User: The target is the response regulatory protein Rrp-1 from an unclassified Marinomonas, possibly one domain of it: MKNNQKVLIIDDDKNSLQILGNFLRDEFEISCAQTGIQGIRKAELYQPDLILLDLLMPYMSGLDTLSQLKKISATKHIPILILYSDTYRKEAYLAIEKGAYDCIRKPFDYLVIETRVKNALNPPAKFNIEESKITIP

The starting design is a 70-residue minibinder: GYEAEVRSFRAQLKFLEPILDDLDRQLDDLLWGKIDDPALHKELTEKYIAIYKIYAAIQNDFIAYVKANQ

Co-folded model of the target and the binder:
């Protein structure tokens, strides 16, 4: 059953975008970008609820893309899940320090990535609400 | 005056926005299309990046102009 939550996938690999986008499309509204620059503009225009971001891209790296998204007021609160190959494990963990929500190593099981996406979109609301509100109405 | 310059900045941005939107649409068509055309993809991507840099520079100039006239 499709919900209205929007996921933006930023990855220069056409095959990865097609496969992952088609898999997630059953439940989410999917937008795709093949560069970091295109991704930043789409994030501002479409206001996705979550971003999947590949680290290795031409023109603008995933780390640079992450840094820009976290500096922009309109996009800095969007959870970002990093997709990385094992060769770039250190850069993936650096992305966590720069504000990425999670990182997921390639190759991945698509059901695992769906679960990670759902968790990032629907964190335990009780902890978020109770930490921000002390008084009861 | 101030209002004329603000209208000029907004007009420049509004001129570029549909060009970027059209390039986005073409890139999306290539992504989901049955025909693989790496040369066209590269050409459209480089055009997008070049035009976006112009767009971003105009946005930065606009912000600086507004700040300088407050």

How does it sit?

Reply: Two helices form most of the interface. On the first, Asp21, Asp24 and Asp28 form salt bridges with the target's Arg41 or Lys42, while Leu31 rests against target Lys14, Leu17 and Cys32. The second covers target Ile37 and Tyr59. All structures and outcomes here are predicted rather than measured.

User: What do the binder replacements Leu30→Ile and Tyr52→Leu do?

Reply: Leu30 makes a backbone hydrogen bond to target Lys14, and Tyr52 lies against target Ile37 and Arg41. The variant ranks far lower, with no reliable placement. Losing the ring's broad surface may matter, but neither replacement is isolated.

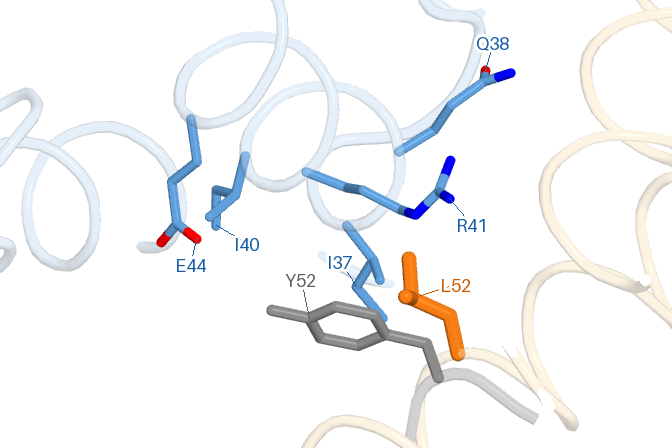
Tyr52→Leu near target Ile37 and Arg41, with the old side chain gray, the new orange and target residues blue. Here and below, any dashes link polar atoms that lie close in one sampled model; the text goes by what most predictions agree on, which may be fewer bonds.

User: And Leu31→Gln with Tyr48→Gln?

Reply: Besides its packing, Leu31 has a backbone hydrogen bond to target Gln18. Tyr48 touches target Ile37 and Gln38. This pair also ranks far lower and has no convincing pose. Polar amides probably substitute poorly for hydrophobic packing.

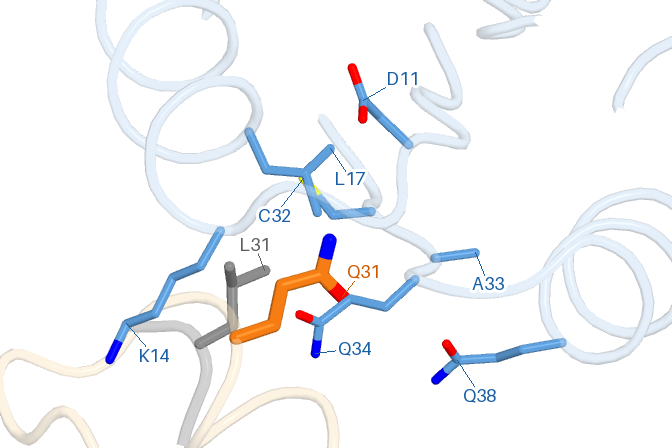
Leu31→Gln, overlaid on the earlier pose, near target Lys14, Leu17 and Cys32.

User: What about Leu31→Ser alone?

Reply: Leucine fills the target's Lys14, Leu17 and Cys32 patch. With serine the design ranks far lower, and its placement becomes uncertain. A small polar side chain likely leaves that greasy surface uncovered.

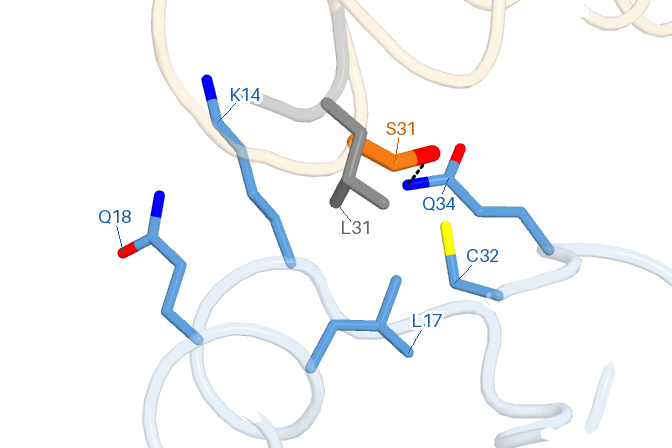
Leu31→Ser beside target Leu17 and Cys32.

User: How do Thr45→Ser and Tyr65→Phe fare?

Reply: On the second helix, Thr45 touches target Tyr59, while Tyr65 has no lasting partner. The result ranks far lower, without a dependable pose. Threonine's lost methyl may be responsible, though Phe65 cannot be excluded.

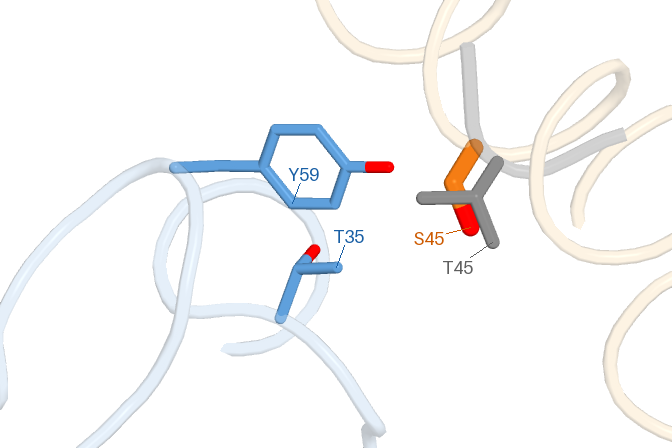
Thr45→Ser near target Thr35 and Tyr59.

User: What happens with Ser8→Glu, His41→Lys and Ala57→Ser?

Reply: Only His41 steadily meets the target, packing and hydrogen bonding with its Gln34. The ranking is about level, so the start remains the working design. Binder Lys41 keeps those contacts and bonds to target Asp12's backbone, and binder Leu27 gains a backbone bond to Gln34, all without evident benefit.

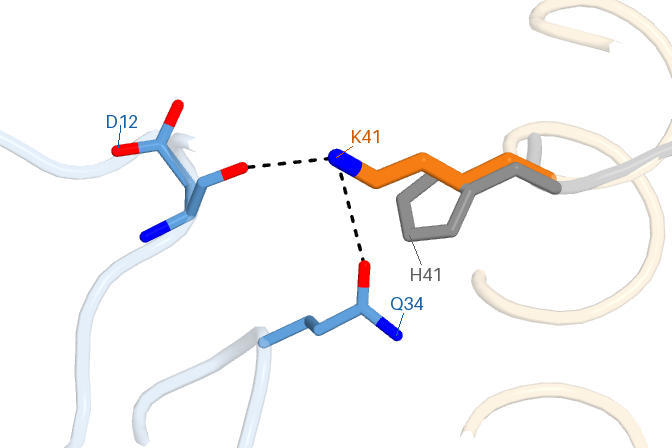
His41→Lys near target Asp12 and Gln34.

User: And Gly33→Ser with Thr45→Asp?

Reply: Gly33, in the binder's loop, grazes target Lys14, and Thr45 leans on target Tyr59. This variant ranks higher and becomes the working design. Ser33 makes a backbone hydrogen bond to Lys14, Asp45 touches target Thr35 as well as Tyr59, and binder Leu31 reaches target Gln34. Either replacement could be tightening the fit.

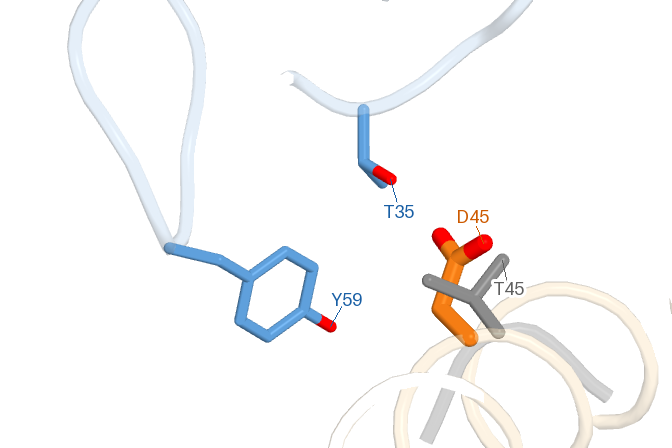
Thr45→Asp near target Thr35 and Tyr59.

User: What about Asp24→Gln, Ser33→Asp and Asp45→Ser?

Reply: Asp24 pairs with target Arg41, hydrogen bonds to its Gln38 and touches its Lys42. Ser33 and Asp45 hold the contacts just described. The round ranks far lower, yielding no trustworthy pose. Losing the salt bridge is one plausible cause among several.

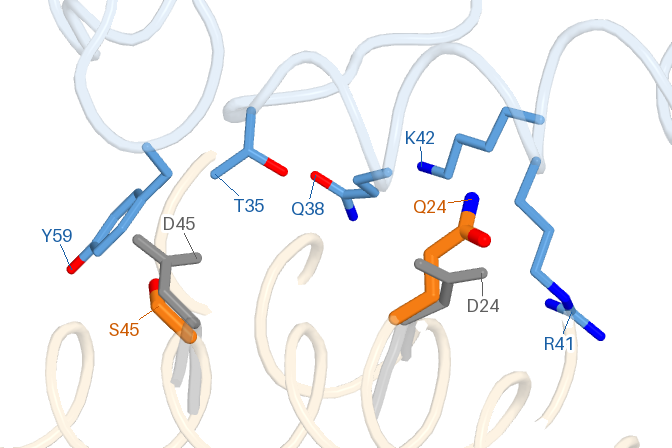
Asp24→Gln and Asp45→Ser, overlaid on the earlier pose, near target Arg41 and Tyr59.

User: How about Asp28→Lys and Leu31→Tyr?

Reply: Asp28 pairs with target Lys42, and Leu31 occupies the patch around target Leu17. Together the replacements rank far lower, and the binder finds no clear position. Lysine may repel Lys42, and tyrosine may crowd the patch.

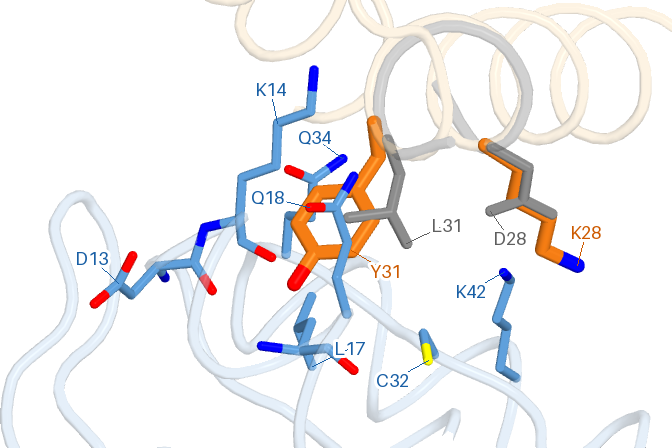
Leu31→Tyr and Asp28→Lys, overlaid on the earlier pose, near target Leu17 and Lys42.

User: And Asp21→Glu, Leu31→Phe and Glu46→Gln?

Reply: The originals meet the target's Arg41, Leu17 patch and Tyr59, respectively. This design ranks far lower. Glu21 only brushes Arg41, Gln46 loses steady contact, and Phe31 keeps target Lys14, Leu17 and Gln34 but loses Cys32 and Gln18. Binder Leu30 and Asp36 lose their bonds to target Lys14, and binder Trp32 leaves target Arg25. New hydrogen bonds to target Gln38 and Glu44 apparently cannot compensate.

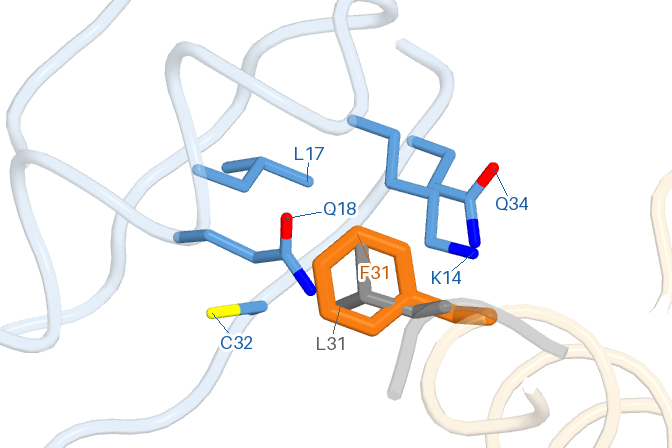
Leu31→Phe near target Lys14, Leu17 and Gln34.

User: What do Leu20→Ala, Asp21→Tyr and Leu31→Trp do?

Reply: Leu20 lies along target Arg41, Asp21 pairs with its charge, and Leu31 covers the target's Leu17 patch. The trio ranks far lower, with no credible placement. It plausibly strips support from Arg41 while overfilling the patch.

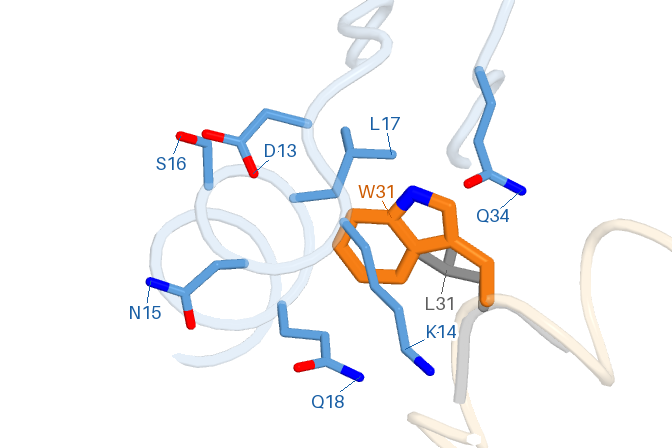
Leu31→Trp, overlaid on the earlier pose, near target Lys14, Leu17 and Gln18.

User: What about His41→Lys by itself?

Reply: Histidine packs and hydrogen bonds with target Gln34. Lysine ranks higher and joins the working design. It retains only the packing, so contacts do not explain the gain. Its earlier level result came with different companions, before the binder had Ser33 and Asp45.

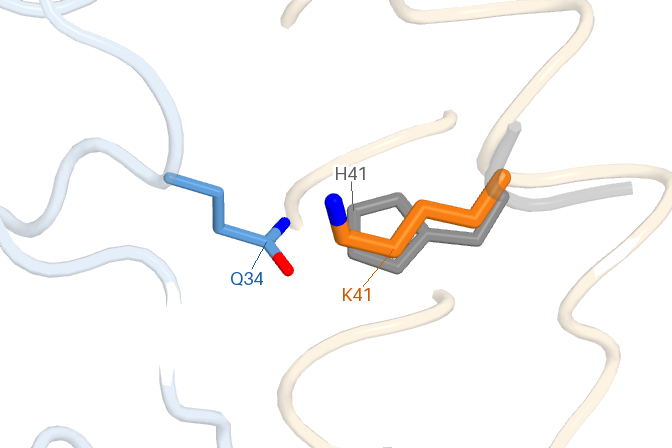
His41→Lys beside target Gln34.

User: And Ile49→Met?

Reply: Ile49, on the second helix, touches target Ile37 and Tyr59. Methionine ranks lower. It keeps both partners, but binder Asp45 loses target Thr35. A flexible chain may seat this helix less precisely than a branched one.

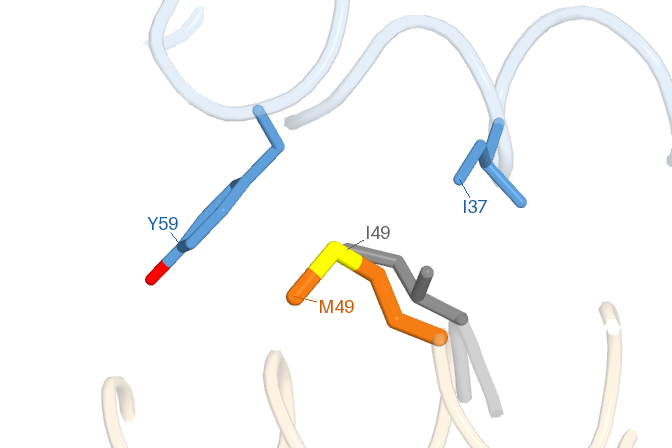
Ile49→Met near target Ile37 and Tyr59.

User: How do Pro18→Asn, Pro38→Lys and Gln59→Arg fare?

Reply: None of these helical binder residues steadily touches the target. The combination ranks higher, and all three are carried forward. Arg59 forms a salt bridge with target Glu44, while binder Asp36 loses its bridge to target Lys14. The new pairing may help, as may removing prolines from helices.

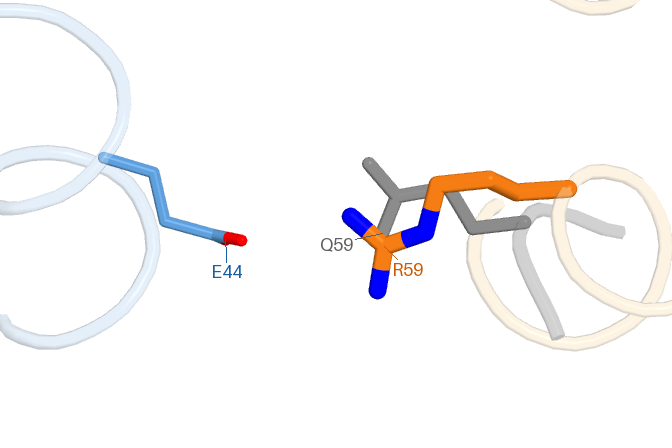
Gln59→Arg beside target Glu44.

User: What happens with Asp24→Gln and Asp28→Met?

Reply: These aspartates pair with target Arg41 and Lys42. Without them, the design ranks lower. It adopts a different pose, with Gln24 bonding to the backbone of target Arg105 and Pro107, and Met28 against target Pro107, Phe108 and Asp109. The acids probably help specify the original site.

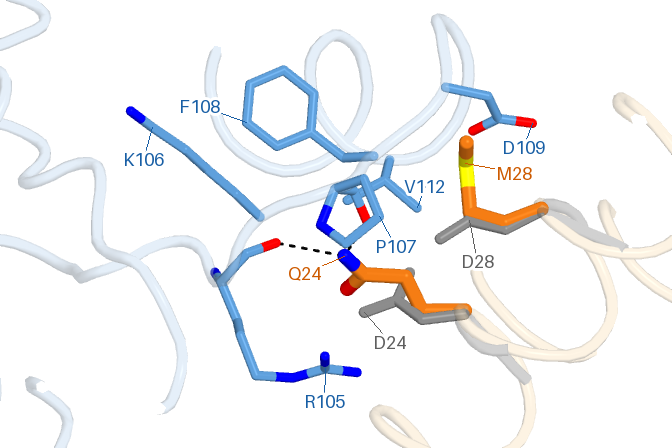
Asp24→Gln and Asp28→Met, with the old binder overlaid on the variant's pose, near target Arg105, Pro107 and Phe108.

User: And the binder's own Lys14→Arg?

Reply: This first-helix lysine has no consistent target partner. The ranking hardly moves, so the working design stands. Arginine finds no partner either, which likely explains the tie, although binder Tyr48 gains a hydrogen bond to target Arg41.

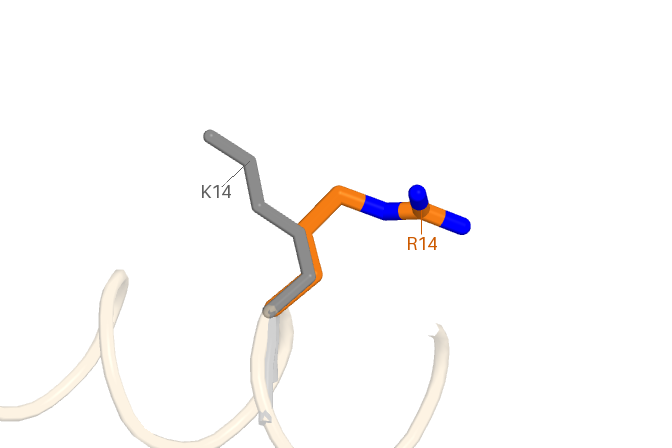
Binder Lys14→Arg, with no target residue close enough to draw.

User: What about Leu31→Val?

Reply: Leucine here touches target Lys14, Leu17 and Cys32. Valine ranks about the same and is not adopted. It trades Lys14 for target Gln34, keeping the others and the backbone bond to target Gln18. Binder Tyr48 again bonds to target Arg41. A compact aliphatic side chain seems sufficient.

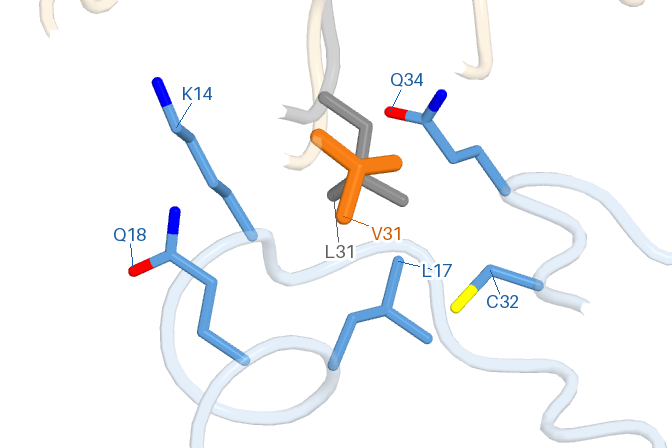
Leu31→Val near target Leu17, Cys32 and Gln34.

User: And Leu31→Ala, Tyr48→Leu and Ile49→Leu?

Reply: Leu31 covers the target's Leu17 patch, Tyr48 its Ile37 and Gln38, and Ile49 its Ile37 and Tyr59. This round ranks far lower, leaving the pose unresolved. All three stay hydrophobic, suggesting that size and shape matter too.

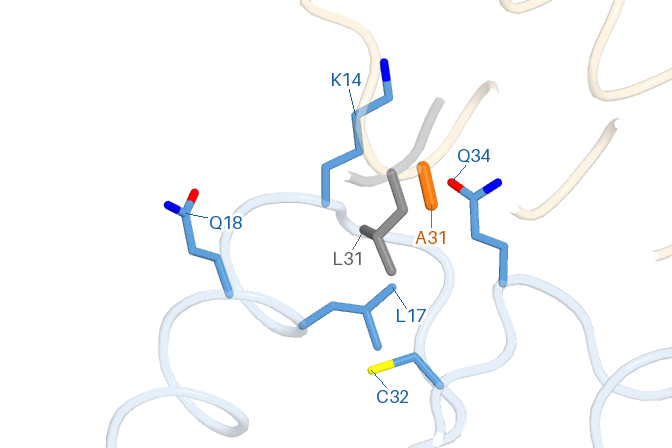
Leu31→Ala near target Leu17 and Cys32.

User: Which design is best overall?

Reply: The working design carrying Pro18→Asn, Gly33→Ser, Pro38→Lys, His41→Lys, Thr45→Asp and Gln59→Arg. It ranks far higher than the start, with a confidently predicted interface: GYEAEVRSFRAQLKFLENILDDLDRQLDDLLWSKIDDKALKKELDEKYIAIYKIYAAIRNDFIAYVKANQ

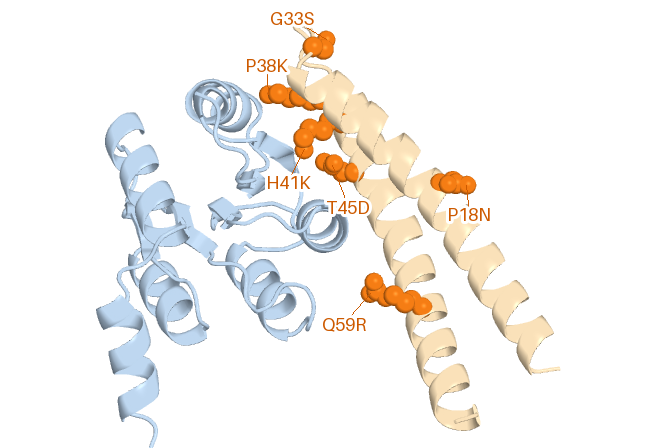
The final complex, with the target pale blue, the binder pale orange and changed side chains as orange spheres.

User: What does this target want from a binder?

Reply: The predictions favor leucine or valine at binder position 31, against target Leu17 and Cys32, and aspartates at 21, 24 and 28, facing target Arg41 and Lys42. They favor binder Ile49, probably with Tyr48 and Tyr52, over target Ile37, and binder Lys41 beside target Gln34. Binder Ser33, Asp45 and Arg59 add contacts with target Lys14, Thr35 and Glu44, though their gains come only in combinations.

They disfavor serine at binder position 31 and methionine at 49. Combined replacements also argue against aromatic rings at 31, serine at 45, and removing the acids that face the target's basic helix.